# Mutating a minibinder against a halobacterial DUF433 protein

The target is a DUF433 domain-containing protein from Halobacteria, possibly just one domain of it: MTIVADEDILGGEPRVEGTRIGVRHIAGKVVSGGQTPAYVADQYDISLASVYEALSYYYANLEEMKGFERENAEAFERVHDDGLQPKEPVS

The starting design is a helical minibinder of 88 residues: SSPLDREFIPILLRKLERHRDGTESEKEKVVYSTIIAMLKARLAANPGISFEELANKAIDLDYILGLANAYDAVILLVLEFRRKKAAQ

Predicted starting complex, target first:
């Protein structure tokens, strides 16, 4: 399995196994940023297969990915209101 | 820490400082200032801390706080560090 999640890495967000390269970040570069999967693979020194697995995970798990986006947006907004406090789940 | 760690730790901090100084967003400046302060505190508490441990913390904080602006720069710095380490 190439996509994994560990609560202690990238806040528990899915990532390419053996790296700190998150699924959400790869999707941002390819889907929103218009970069090709091959360019992203070369930039991060990961296999093209891993990039496509990250994209597949992203589209197969859109509700989960939107949940992380919401959490991160909330954490960013809280920085101004109450300082830099961890917003990680207490689970 | 190794001589390579001591070479790369200041580079990491400078990259984060450049992102802090280069943004016009006051909230982003606060986020990067806080990340930098947390890394410096970790370094002070453990002077033998490795470059990769500090870099990984910066990556995670930049990522989960919804910025991802410095993320690429730090990931690429880690890759450069690993290439140099492998060449020794």
């Amino acid at each position: 399995m190439t996509i994994v999640a560990d609560e202690d890495i990238l806040g528990g967000e899915p990532r390419v196994e053996g790296t700190r390269i998150g699924v959400r970040h790869i999707a941002g570069k390819v889907v929103s940023g218009g970069q090709t999967p091959a360019y992203v693979a070369d930039q991060y020194d990961i296999s093209l297969a891993s990039v496509y697995e990250a994209l597949s995970y992203y589209y197969a798990n859109l509700e989960e990915m939107k949940g992380f986006e919401r959490e991160n947006a909330e954490a960013f907004e809280r920085v101004h209101d109450d300082g830099l406090q961890p917003k990680e789940p207490v689970s | 820490s190794s001589p390579l760690d001591r070479e790369f730790i200041p580079i990491l901090l400078r990259k984060l400082e450049r992102h802090r100084d280069g943004t016009e967003s006051e909230k982003e400046k606060v986020v990067y200032s806080t990340i930098i302060a947390m890394l410096k505190a970790r370094l002070a508490a453990n002077p033998g801390i490795s470059f990769e441990e500090l870099a990984n913390k910066a990556i995670d904080l930049d990522y989960i706080l919804g910025l991802a602006n410095a993320y690429d720069a730090v990931i690429l710095l880690v890759l450069e560090f690993r290439r140099k380490k492998a060449a020794q």

The site has polar and nonpolar parts. Binder helix 3 sets Asp60 and Tyr63 against target loops bearing Leu10, Glu13 and Arg20, while helix 4 faces target His25, Lys29 and Tyr44. Binder helix 2 covers the nonpolar Phe76, Val79 and Leu84 of the target. All structures and binding outcomes here come from prediction, and none has been measured.

## Trial 1: Met38 to His

What happens when binder Met38, in helix 2, becomes histidine? Predicted affinity is lower than for the starting design. Neither side chain keeps a steady hold on the target. Binder Leu65 loses its contact with target Ala75, but nothing at position 38 itself explains the result.

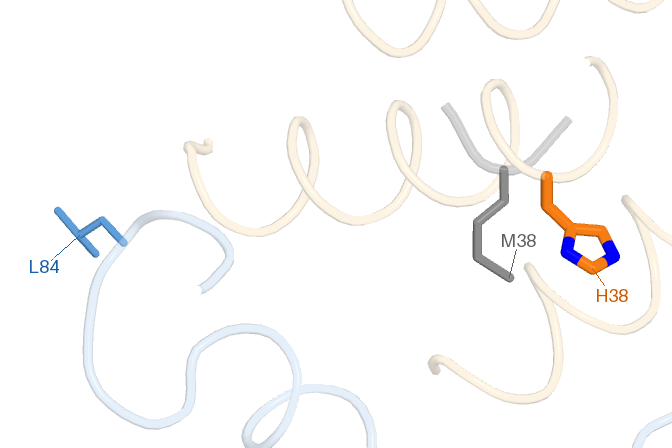
Met38 to His, with the old side chain in gray, the new one in orange and target Leu84 in blue. Dashes in these pictures mark polar contacts in a single prediction; the text follows the consensus of the predictions, so the two can differ.

## Trial 2: Asp60 to Leu and Asp72 to Glu

How does the binder fare with leucine for Asp60 and glutamate for Asp72? It comes out far behind in the prediction. The aspartates form salt bridges with target Arg20 and Lys29, respectively, and the variant has no reliable placement. Leucine removes one charge and glutamate pushes the other outward, so either could be responsible.

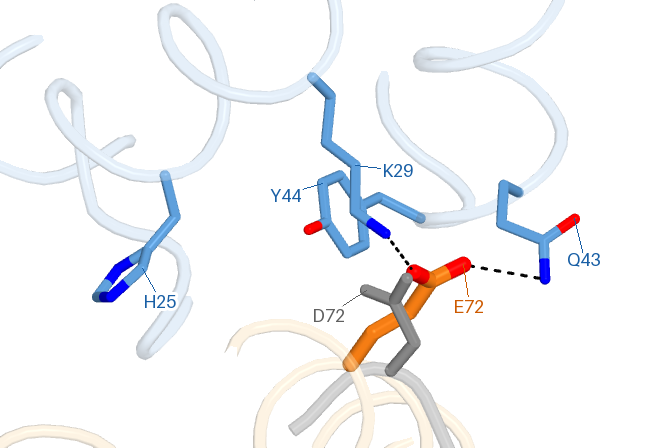
Asp72 to Glu beside target His25, Lys29, Gln43 and Tyr44.

## Trial 3: Met38 to Tyr and Tyr71 to Arg

What if binder Met38 becomes tyrosine and Tyr71 becomes arginine? The pair is predicted to be damaging. Tyr71 hydrogen-bonds to the backbone of target Arg20 and Gly22 and rests on His25. Arginine still touches His25, and bonds to it, but gives up the backbone bonds. Binder Tyr63 also loses links to target Glu13 and Arg24. Position 38 still lacks steady contacts, though it may share the blame.

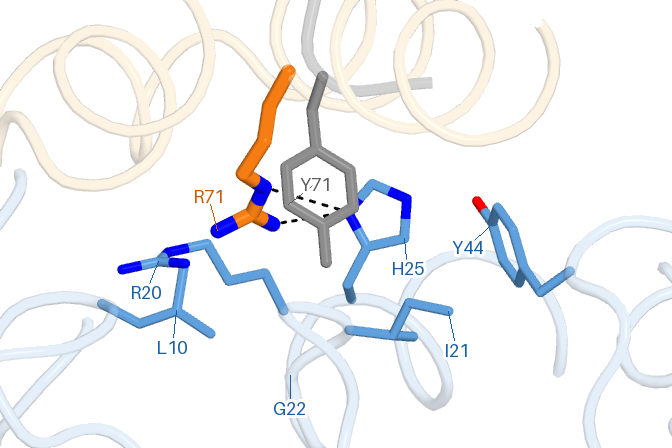
Tyr71 to Arg among target Leu10, Arg20, Ile21, Gly22, His25 and Tyr44.

## Trial 4: Tyr63 to Phe

Does it matter if binder Tyr63 becomes phenylalanine? Predicted affinity is much lower. The tyrosine lies against target Leu10, Glu13, Gly22, Arg24 and His25, hydrogen-bonding with Glu13 and Arg24, whereas the variant cannot be placed with confidence. Only the hydroxyl is removed, so it may help seat the ring in this particular design.

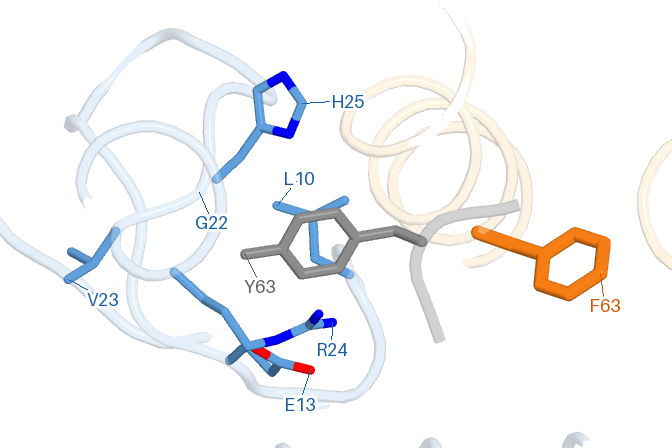
Tyr63 to Phe, overlaid on the earlier pose, with target Leu10, Glu13, Gly22, Val23, Arg24 and His25.

## Trial 5: Asp72 to His

Can histidine stand in for binder Asp72? The mutation is predicted to be severely damaging. From helix 4, the aspartate hydrogen-bonds to target His25 and Tyr44 while pairing with Lys29. Histidine is bulkier and lacks the negative charge, which probably explains why no convincing complex emerges.

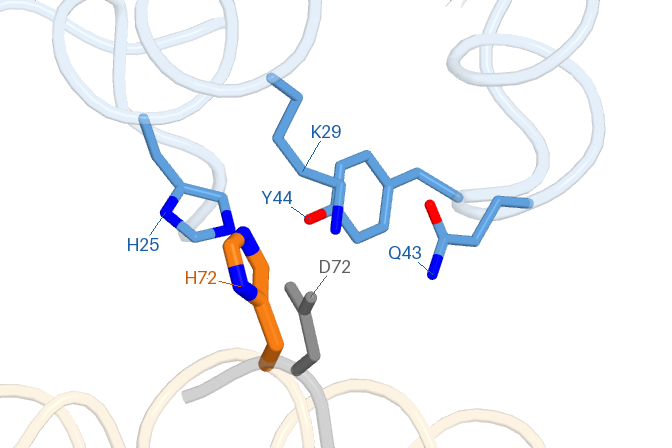
Asp72 to His, overlaid on the earlier pose, with target His25, Lys29, Gln43 and Tyr44.

## Trial 6: Asp60 to Ile

What does isoleucine do in place of binder Asp60? It puts the design far behind in the prediction, with its position on the target uncertain. Asp60 touches the nonpolar Ile9 and Leu10 of the target, but it also hydrogen-bonds to the Leu10 backbone and pairs with Arg20. A hydrocarbon side chain can do neither, and those polar links appear to be what counts.

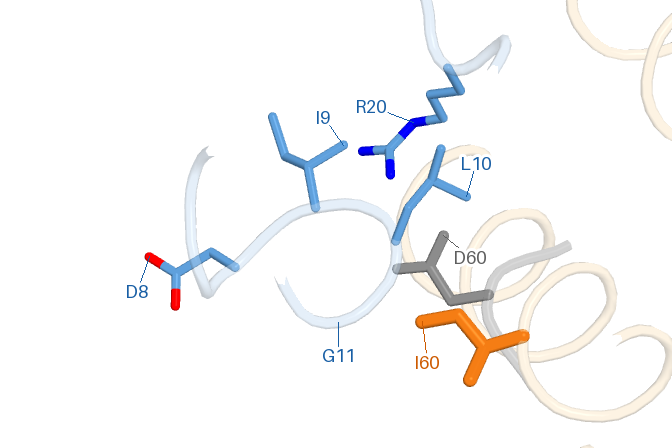
Asp60 to Ile near target Asp8, Ile9, Leu10, Gly11 and Arg20.

## Trial 7: Val30 to Ile and Tyr71 to Leu

What follows when binder Val30 becomes isoleucine and Tyr71 becomes leucine? Predicted affinity is far lower. Val30 leans on target Val79, and Tyr71 bonds to the target loop's backbone, but neither replacement makes a lasting contact. The binder shifts, and helix 2 loses further contacts with target Phe76, Glu77 and Val79. Leucine's inability to replace the tyrosine's bonds is a plausible cause, though the mutations are not tested separately.

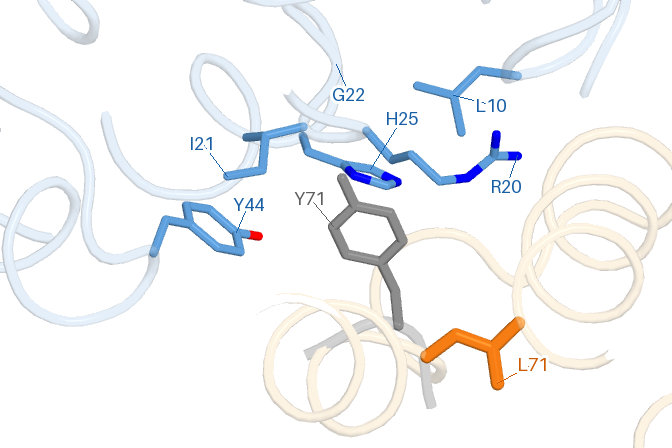
Tyr71 to Leu with target Leu10, Arg20, Ile21, Gly22, His25 and Tyr44.

## Trial 8: Tyr63 to Lys

How does lysine compare with binder Tyr63? It comes out behind in the prediction. Lysine forms salt bridges with target Glu13 and Glu71 and a hydrogen bond to Asn72, yet it gives up the ring's packing on target Gly22, Arg24 and His25. It also brings a positive charge close to Arg24. Lost packing and repulsion may outweigh the new bonds.

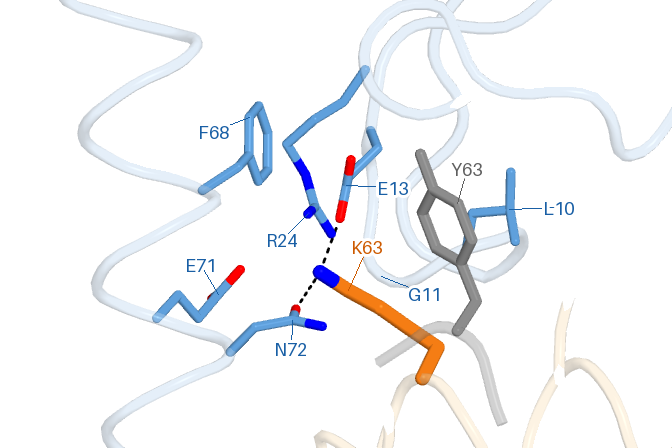
Tyr63 to Lys among target Leu10, Gly11, Glu13, Arg24, Phe68, Glu71 and Asn72.

## Trial 9: Asp60 to Pro and Tyr71 to Met

What about proline for binder Asp60, with methionine for Tyr71? Together they are predicted to be highly damaging, and no dependable arrangement is found. Both original side chains hydrogen-bond to the target backbone, a job that suits neither replacement. Proline may also distort helix 3.

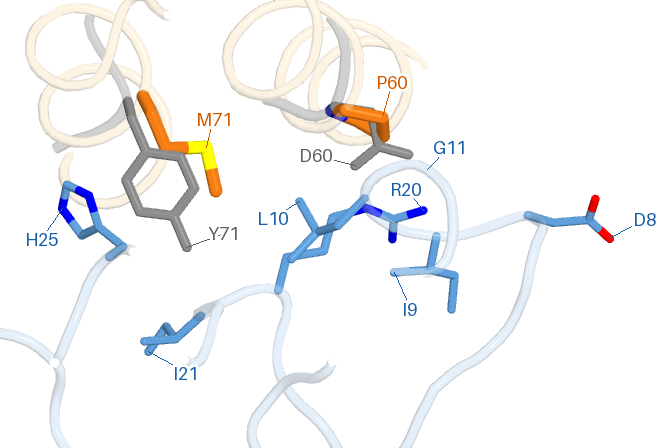
Asp60 to Pro and Tyr71 to Met, overlaid on the earlier pose, with target Asp8, Ile9, Leu10, Gly11, Arg20, Ile21 and His25.

## Trial 10: Asp72 to Gln and Ile75 to Glu

Can the charge move along binder helix 4, with Asp72 becoming glutamine and Ile75 glutamate? Predicted affinity is much lower, and the complex is too uncertain to interpret. Glutamine cannot keep the salt bridge to target Lys29, while glutamate puts a charge where isoleucine fits against target Arg20 and Tyr44. Either could hurt.

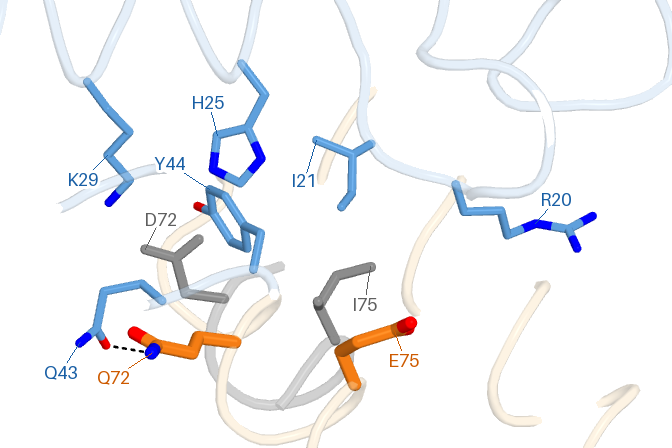
Asp72 to Gln and Ile75 to Glu with target Arg20, Ile21, His25, Lys29, Gln43 and Tyr44.

## Trial 11: Leu76 to Lys

What happens when binder Leu76, in helix 4, becomes lysine? The mutation is predicted to be strongly advantageous, and it is carried forward in the best design so far. Both side chains only graze target Gln43, so their contacts do not explain the gain. A charged residue may simply suit the rim of the interface better than leucine.

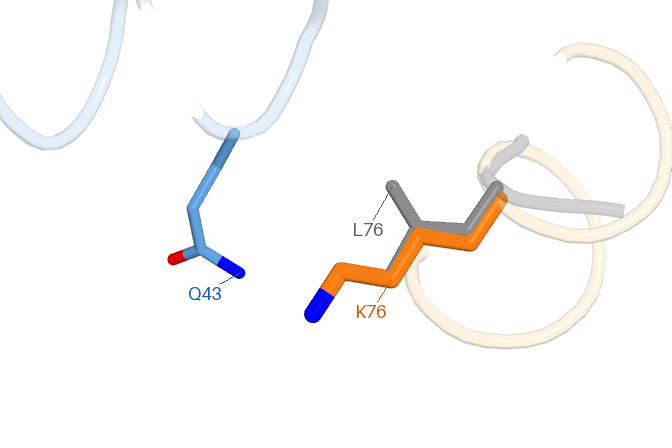
Leu76 to Lys beside target Gln43.

## Trial 12: Asp72 to Glu

With Lys76 in place, can binder Asp72 become glutamate? This variant comes out far behind the best design so far in the prediction. The bonds to target His25, Lys29 and Tyr44 disappear, and the binder shifts. Since the charge is unchanged, the position seems to need aspartate's shorter reach.

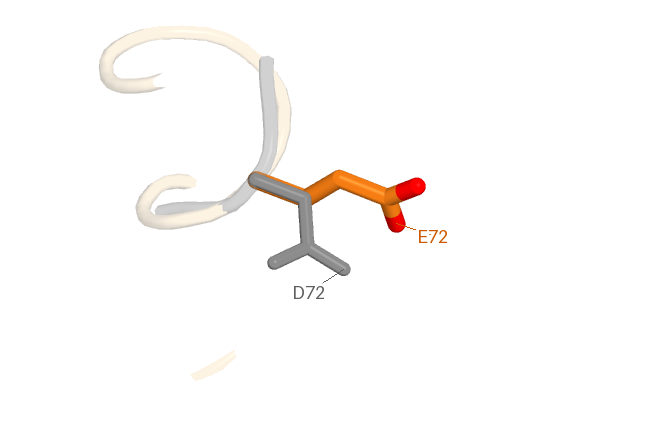
Asp72 to Glu, with the old binder overlaid on the new pose and no target residue near enough to draw.

## Trial 13: Met38 to His and Tyr63 to Phe

How does the Lys76 binder respond to histidine for Met38 and phenylalanine for Tyr63? Its predicted affinity is far lower. Met38 has no steady partner, whereas Tyr63 here hydrogen-bonds with target Arg24 and the His25 backbone. The variant cannot be placed reliably, and since each mutation sets the starting design back, both may contribute.

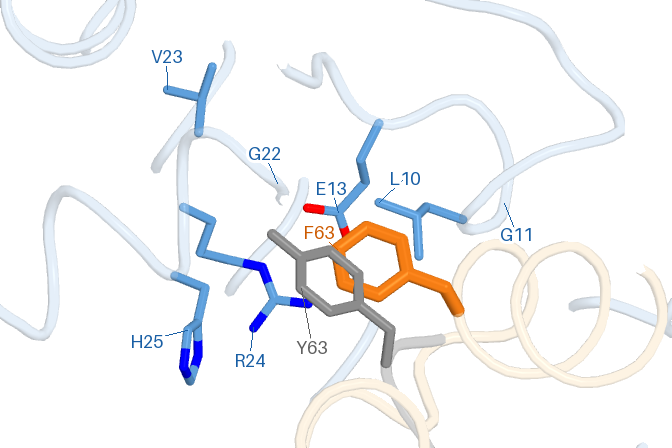
Tyr63 to Phe, overlaid on the earlier pose, with target Leu10, Gly11, Glu13, Gly22, Val23, Arg24 and His25.

## Trial 14: Gly66 to Leu

What if leucine replaces binder Gly66, in the loop after helix 3? This is predicted to be very damaging. Glycine only brushes target Asn72, yet the variant yields no trustworthy complex. The loop may need backbone angles that favor glycine, or it may lack room for a side chain.

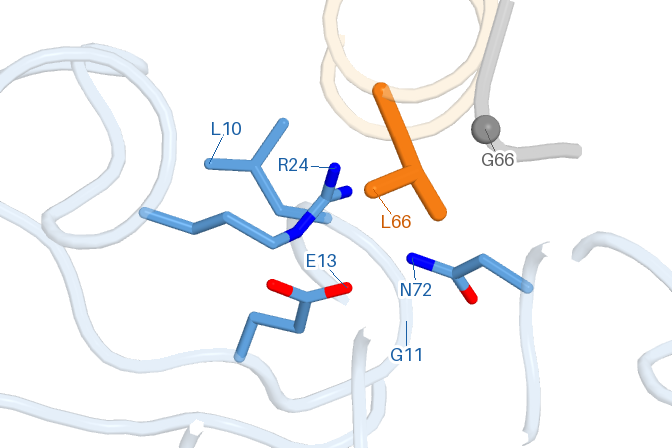
Gly66 to Leu, overlaid on the earlier pose, with target Leu10, Gly11, Glu13, Arg24 and Asn72.

## Trial 15: Asp62 to Leu and Tyr63 to Phe

What comes of pairing leucine for binder Asp62 with phenylalanine for Tyr63? The design comes out ahead in the prediction, and both mutations join Lys76 in the best design so far. Phe63 stays against target Leu10, Glu13 and Gly22, lets go of Arg24 and His25, and bonds through its backbone to target Asn72. Binder Asp72 gains packing against target His25.

Position 62, in helix 3, has no steady target contact before or after. Since the earlier phenylalanine variants fare badly, Leu62 may help indirectly, perhaps by changing how the helix sits.

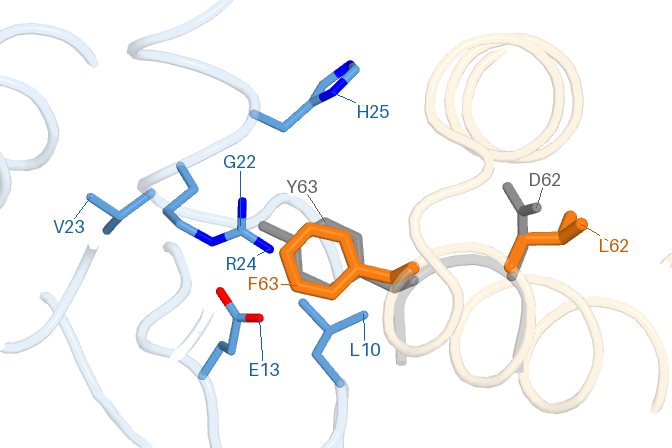
Asp62 to Leu and Tyr63 to Phe with target Leu10, Glu13, Gly22, Val23, Arg24 and His25.

## Trial 16: Phe63 to Tyr

What changes if binder Phe63 returns to tyrosine? The mutation is predicted to be tolerated, with about the same affinity, and Phe63 stays. Both rings touch target Leu10, Glu13 and Gly22, and the hydroxyl adds no bond. Elsewhere, binder Asn56 loses a hydrogen bond to target Arg20, and binder Ile64 leaves target Gly11, at little apparent cost. Because either ring serves, the preceding gain probably comes from Leu62.

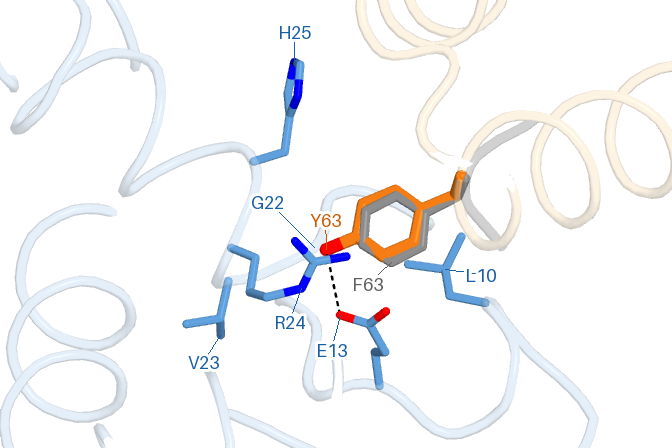
Phe63 to Tyr with target Leu10, Glu13, Gly22, Val23, Arg24 and His25.

## The final design and what the target wants

The best design overall carries Asp62 to Leu, Tyr63 to Phe and Leu76 to Lys. Its interface is confidently modelled, and its predicted affinity is far higher than at the start.

Its sequence is: SSPLDREFIPILLRKLERHRDGTESEKEKVVYSTIIAMLKARLAANPGISFEELANKAIDLLFILGLANAYDAVIKLVLEFRRKKAAQ

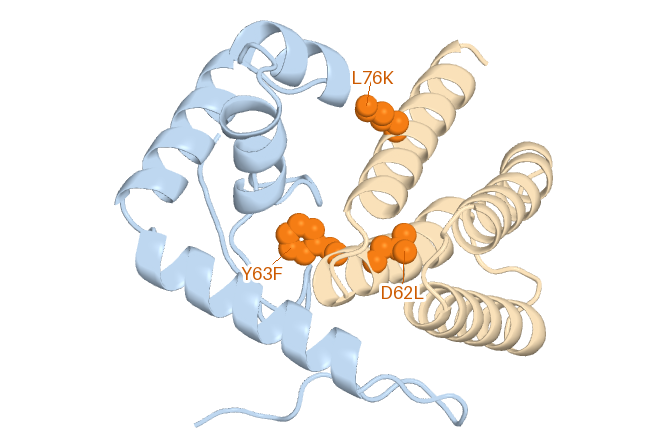
The final complex, with the target in pale blue, the binder in pale orange and the mutated side chains as orange spheres.

The predictions favor short acidic side chains at two binder positions: Asp60, facing target Arg20 and the Leu10 backbone, and Asp72, facing target His25, Lys29 and Tyr44. They also favor keeping binder Tyr71 against the target loop's backbone, although it is only ever mutated in pairs. Binder position 63 does best with an aromatic ring, with phenylalanine succeeding only alongside Leu62. Around these, binder Val31 covers target Phe76 and Val79, and binder Ile75 and Leu79 rest on target Tyr44.

The predicted gains appear to come from outside the main contacts, with lysine at binder position 76 and probably leucine at 62. In the binder, the predictions argue against a nonpolar residue at 60, a longer or uncharged one at 72, lysine at 63, histidine at 38 and a bulky replacement for Gly66.